# Side-chain swaps in a minibinder against a DUF2141 protein

The target was a DUF2141 domain-containing protein from Roseobacteraceae.

Target sequence: MTRFLTLAAVLTVLSSPASAEGLRLTIDGTRNSQGNILIAVFSEAKAYETLDFWQAEAFAAVPARPGSTAHAFPELTAGPYAVVLFHDENGDEDLNFNGGRPLEGIGVSGAGSPQDEPGFAEASVAPGNTKIHVFYGG

Starting binder: QRRRLERKLKRLRLAYNMTPAFVILRLLQRFMRERERRRRRRGRGGGSREEEEEAEAELERQIRRARRRAEEDLERKIREVLRQ

In silico complex, binder last:
Amino acid sequence: MTRFLTLAAVLTVLSSPASAEGLRLTIDGTRNSQGNILIAVFSEAKAYETLDFWQAEAFAAVPARPGSTAHAFPELTAGPYAVVLFHDENGDEDLNFNGGRPLEGIGVSGAGSPQDEPGFAEASVAPGNTKIHVFYGG
Amino acid sequence: QRRRLERKLKRLRLAYNMTPAFVILRLLQRFMRERERRRRRRGRGGGSREEEEEAEAELERQIRRARRRAEEDLERKIREVLRQ
């Protein structure tokens, strides 16, 4: 006597683990808590290789912490990405650096020493966890 | 509308702040490699103080040019954003 087919709509929630995690950075080697770490993320080889920060995919400024700092870009779910960061110790993001310190702290994904200049392929990382070391000049 | 403009301008500021730091890093790395090549080729007697002073002066000029170009690019980009 049952006349109804129950249409079970299977609601598949498309939850991508990559979307939930995004690009996650562990930034180590920071020598003090002064100022901020300025982060740029490139998704295109030419923009990265020419240092065209106007074409960067994402930016962040995060407070510096001695040793290790973490930051996430949950929206960066595709990749590949090349990451460039700079320890701005005076902390003002201003055009008027009291500009005596161009090498105070710089990191690039894929770089293992301060002399490394990785190309886009070598610098590329997928979404997920990536460690970047800050190198200071001197 | 104001918030969108403010976000665009903030992005330009961050791009401007990053540009000189990385350009200067590359200029310094090139300078150090060239300095090492000069020392190897000439041995002890070839690297005159005058030649080293001129290389340092050229590096300083390159750094000033890189900063000036970044400022000019920022001004141009700001005008472009304000035209929209």

All structures and effects on binding were predicted by computer rather than measured.

## 1. L14A/M18S/L28V

The first variant made the swaps L14A/M18S/L28V in binder helix 1 and scored below the starting design, which remained the baseline. All three swaps removed hydrophobic bulk, but neither design could be placed reliably on the target, so no contact explained the drop.

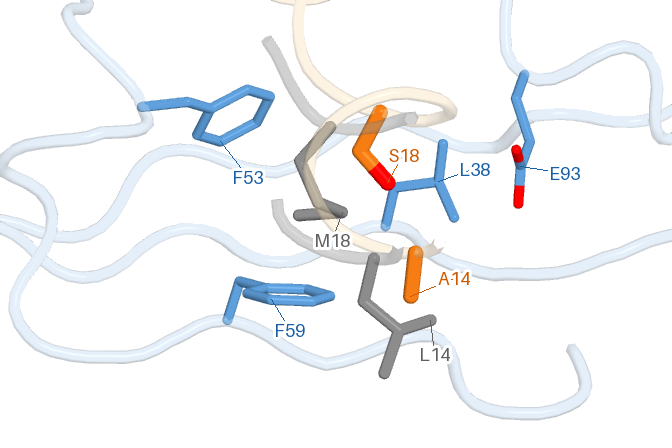
M18S and L14A near target L38, F53, F59 and E93, with the old binder overlaid on the new pose (old side chains gray, new orange, target residues blue). Throughout, dashed lines are the polar contacts of just the one model drawn; the description keeps to bonds found in a majority of the models.

## 2. A15K/N17R/F22H

A15K/N17R/F22H also scored below the baseline. It added positive charge to helix 1 and made an aromatic ring more polar, and the binder's placement stayed uncertain.

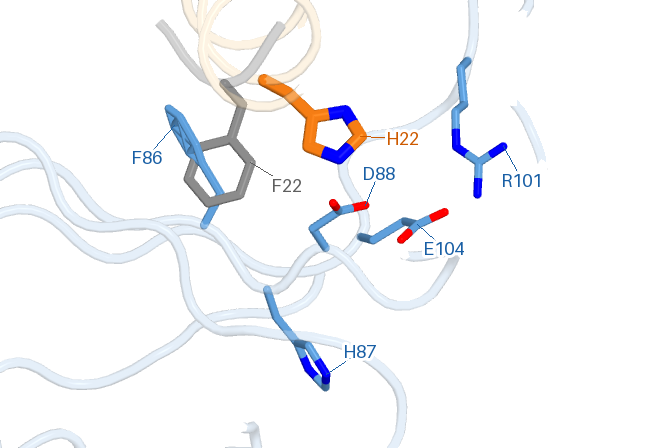
F22H with target F86, H87, D88, R101 and E104, the old binder overlaid on the new pose.

## 3. Y16M/F22G/R26L

With Y16M/F22G/R26L in helix 1, the design scored below the baseline. Glycine tends to destabilize helices, but without a dependable model of the complex the cause remained open.

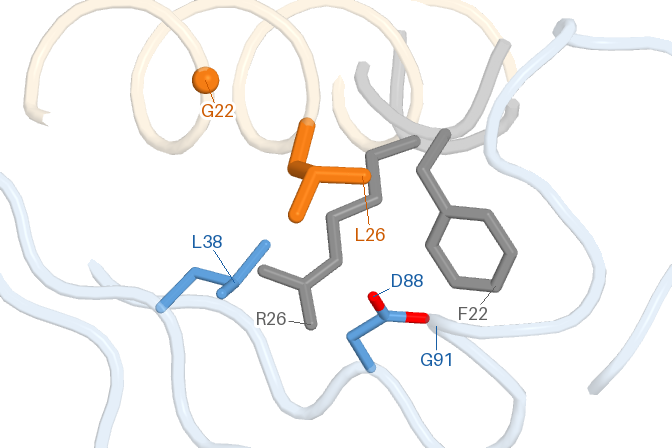
F22G and R26L with target L38, D88 and G91, the old binder overlaid on the new pose.

## 4. K77W

K77W, in helix 2, scored below the baseline. Trading a flexible, charged side chain for a large ring produced no well-defined binding mode.

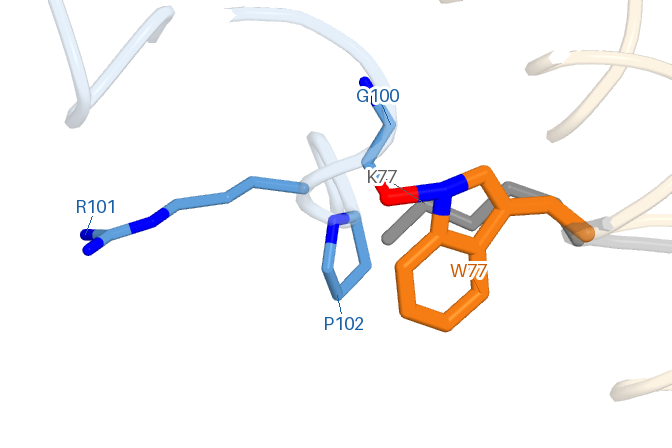
K77W with target G100, R101 and P102, the old binder overlaid on the new pose.

## 5. L74V

The helix 2 swap L74V scored below the baseline. Valine is shorter than leucine and less suited to helices, though there were still no reliable contacts to interpret.

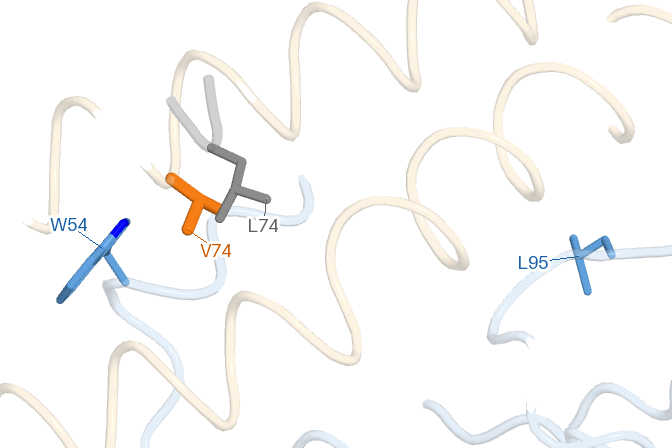
L74V with target W54 and L95.

## 6. L74Y

At the same position, L74Y scored far above the baseline and was carried forward. The binder now had a well-defined predicted placement, with Y74 resting against target W54. Tyrosine probably offered the tryptophan a broad aromatic surface that neither leucine nor valine could supply.

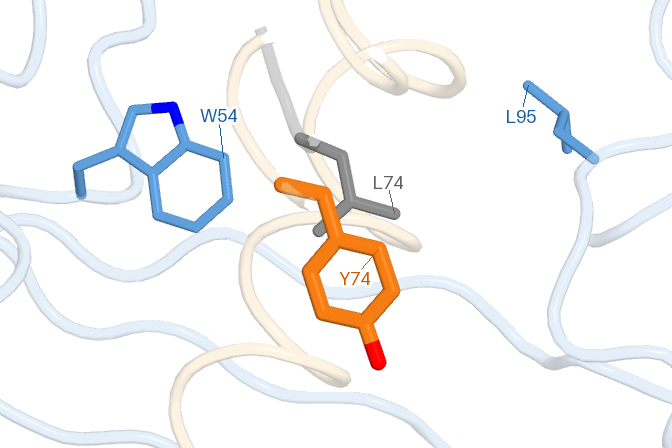
L74Y with target W54 and L95.

## 7. T19I/Q29M/K77Y

T19I/Q29M/K77Y scored far below the new baseline. In helix 1, T19 had only grazed target L51 and F53, whereas I19 lay against target F53 and W54. Binder M29 kept the glutamine's contact with target E117, but gave that acid no hydrogen-bond donor. In helix 2, Y77 met target W54 as the lysine had. These contacts did not single out a cause, and the variant was dropped.

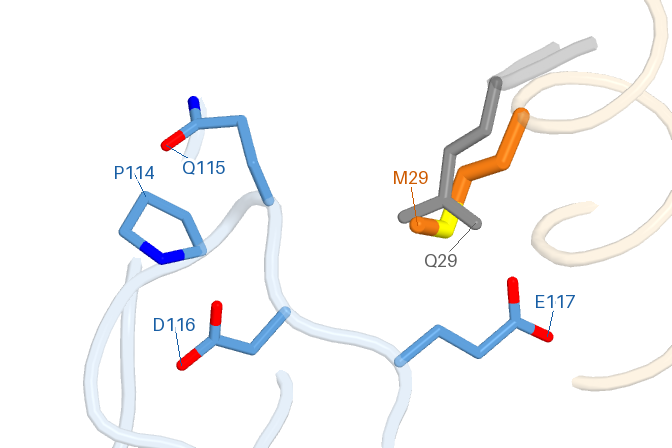
Q29M with target P114, Q115, D116 and E117.

## 8. N17A/L28H/K77R

The combination N17A/L28H/K77R scored above the baseline and replaced it. Binder A17 still touched target E93 but lost the asparagine's hydrogen bond to it. Binder H28 took the leucine's place against target F97 and G100, and binder R77 stayed against target W54. The contacts showed no obvious gain. Alanine's preference for helices or arginine's ability to stack on tryptophan may have helped, but neither was tested alone.

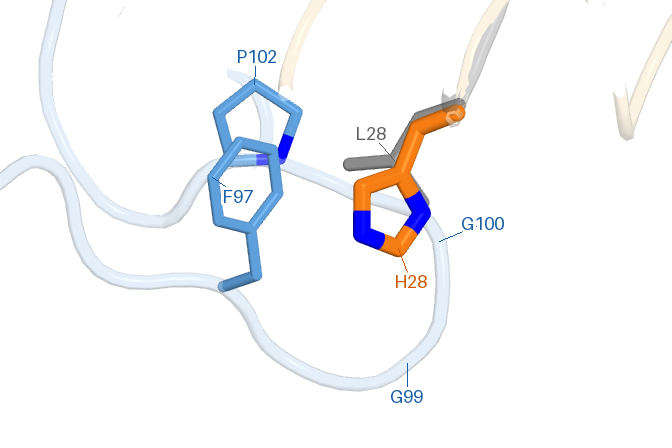
L28H with target F97, G99, G100 and P102.

## 9. Y16K/I24T/R35K

Y16K/I24T/R35K, all in helix 1, scored far below the baseline. Binder position 16 only brushed target W54 before and after, and position 35 had no lasting contact. Binder T24 remained against target F97, where a polar hydroxyl may have suited the ring less well than isoleucine had. Elsewhere, binder L14 lost target A60 and binder Q29 lost target E117, although a salt bridge formed between binder R26 and that glutamate.

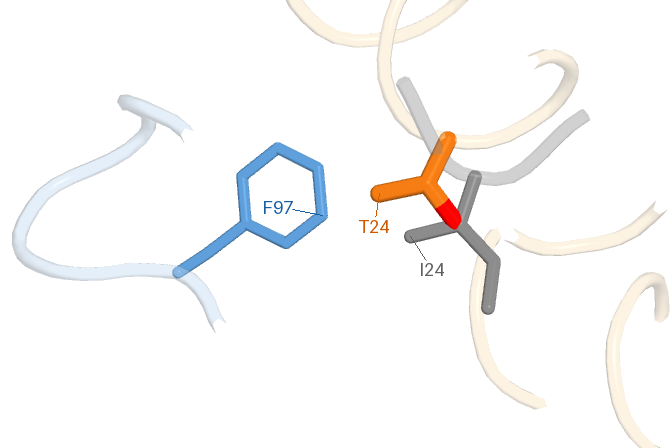
I24T with target F97.

## 10. R13V/L25V/Y74N

The variant carrying R13V/L25V/Y74N scored far below the baseline. Valine at binder position 13 lost the arginine's salt bridge to target E93. The shorter V25 kept target I106 but no longer reached target P102, and binder N74 lost target W54. Given the earlier effect of L74Y, removing that ring probably contributed, though every swap here cost a contact.

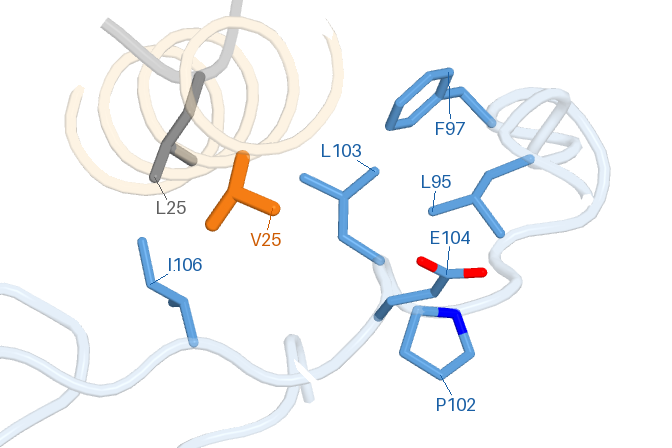
L25V with target L95, F97, P102, L103, E104 and I106.

## 11. L12Y/R13K/A15Y

L12Y/R13K/A15Y scored far below the baseline, and the binder's placement became uncertain again. Binder L12 had touched target W54, binder R13 had paired with target E93, and binder A15 had nestled among target F53, W54 and F59. A tyrosine may have been too large for the alanine's space, but the other swaps could have shared the blame.

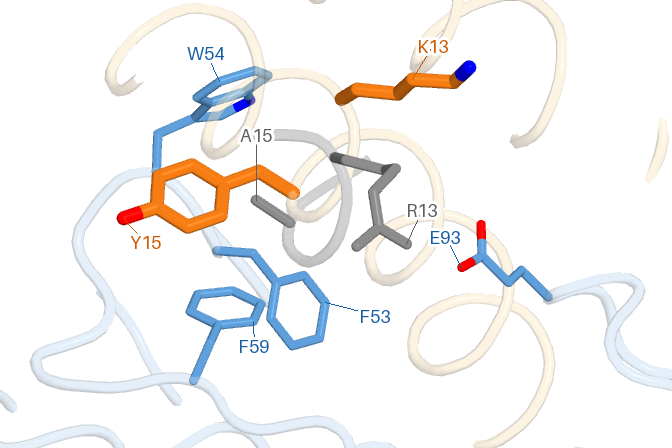
A15Y and R13K with target F53, W54, F59 and E93.

## 12. Q1S/Q29R/D73E

Q1S/Q29R/D73E scored above the baseline, and all three swaps were kept. Binder Q29 had leaned on target E117, whereas R29 hydrogen-bonded to the backbone of target P114 and lay against target Q115. Target E117 changed salt-bridge partners, from binder R33 to R26. Binder position 1 still had no lasting contact, and position 73 remained against target W54. The rearrangement along the target loop was a plausible source of the gain, although Q29R was not isolated.

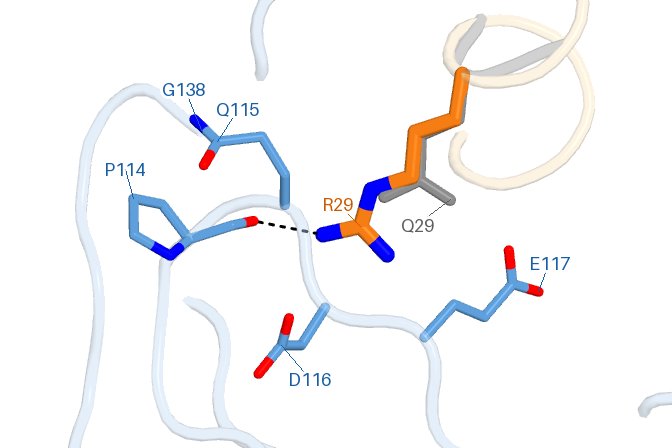
Q29R with target P114, Q115, D116, E117 and G138.

## 13. R11V

R11V, in helix 1, scored about level with the baseline and was not adopted. The arginine had hydrogen-bonded to the backbone of target A56 and E57 while resting on target F59. Valine kept only the F59 contact, suggesting that those hydrogen bonds added little to predicted binding.

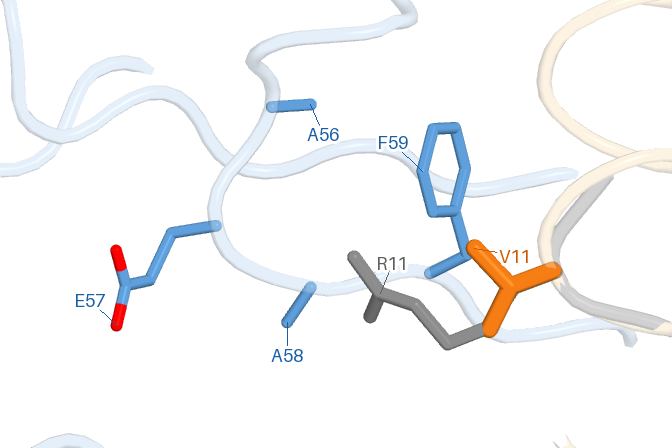
R11V with target A56, E57, A58 and F59.

## 14. R11Y/R13Y/R29W

With three arginines turned aromatic, R11Y/R13Y/R29W scored below the baseline. Binder Y11 kept target F59 and hydrogen-bonded to the backbone of target W54 and A56. Binder Y13 touched target E93 without a salt bridge, and binder W29 lay against target P114 and Q115 without the backbone hydrogen bond. Since position 11 had tolerated valine, the polar interactions lost at 13 and 29 were the likelier causes.

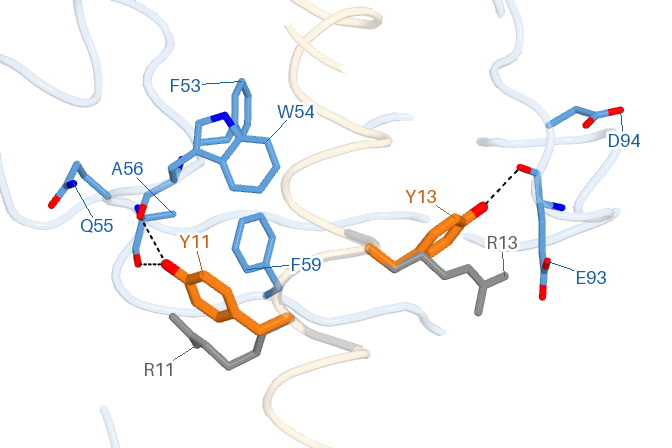
R11Y and R13Y with target F53, W54, Q55, A56, F59, E93 and D94.

## 15. R11F/I24A/L25I

R11F/I24A/L25I scored roughly even with the baseline, which was retained. Binder F11 traded backbone hydrogen bonds for contact with target W54 and A56 as well as F59. Binder A24 still touched target F97, while binder I25 kept target I106 and exchanged target F97 and P102 for L95. The salt bridge to target E117 passed from binder R26 to R29. These changes may each have been minor, or may have offset one another.

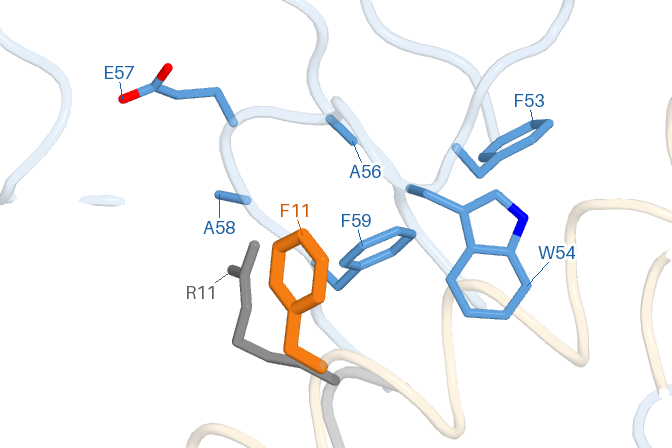
R11F with target F53, W54, A56, E57, A58 and F59.

## 16. A21S/R26P/A70D

The swaps A21S/R26P/A70D scored far below the baseline. Binder S21 put a hydroxyl against hydrophobic target F86 and L95, where alanine had sat. Binder P26 lost the arginine's hydrogen bond to the target E49 backbone, its contact with target L51 and its salt bridge to target E117. Proline may also have distorted helix 1. In helix 2, position 70 only skimmed target W54 either way. The proline was a likely culprit, though its share could not be separated.

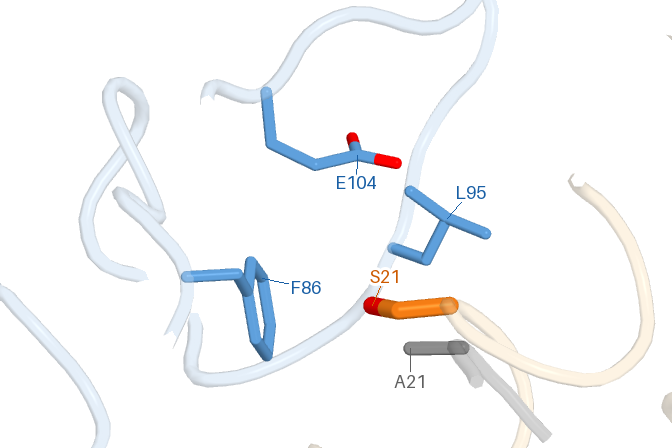
A21S with target F86, L95 and E104.

## The final design

Variant 12 was the best overall and scored far above the start. It carried Q1S/N17A/L28H/Q29R/D73E/L74Y/K77R and had a confidently predicted interface.

Final binder: SRRRLERKLKRLRLAYAMTPAFVILRLHRRFMRERERRRRRRGRGGGSREEEEEAEAELERQIRRARRRAEEEYERRIREVLRQ

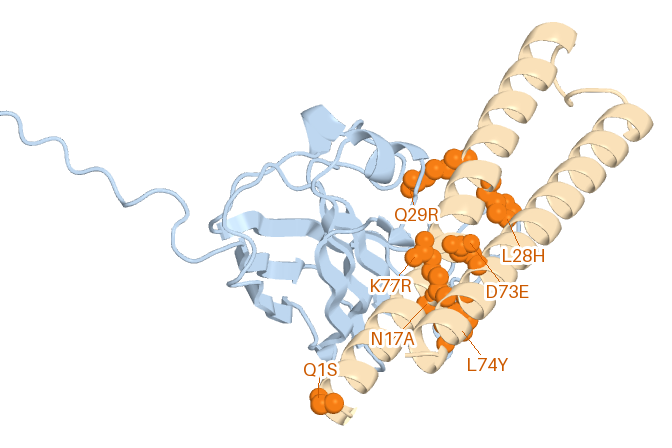
The final complex, with the target pale blue, the binder pale orange and side chains that differ from the start as orange spheres.

## What the predictions favored

The clearest preference was for tyrosine at binder position 74, against target W54. Binder L12, A15, E73 and R77 also touched that tryptophan.

Helix 1 carried most of the interface. Binder L14, M18, F22 and L25 covered a hydrophobic target surface that included F53, F59, V84, F86 and I106, with small alanines at binder positions 15 and 21. Around this core, the favored design placed arginines beside acids and backbone groups: binder R13 met target E93, binder R26 met target E117 and the E49 backbone, and binder R29 met the target P114 backbone. Binder R67, never varied, paired with target D94. Position 11 was more forgiving, accepting valine while still touching target F59.

The predictions disfavored variants that removed the ring at 74, replaced R13, enlarged A15, put hydroxyls at 21 or 24, or introduced proline at 26. Apart from the evidence at position 74, these cautions rested on combined swaps and were therefore less certain.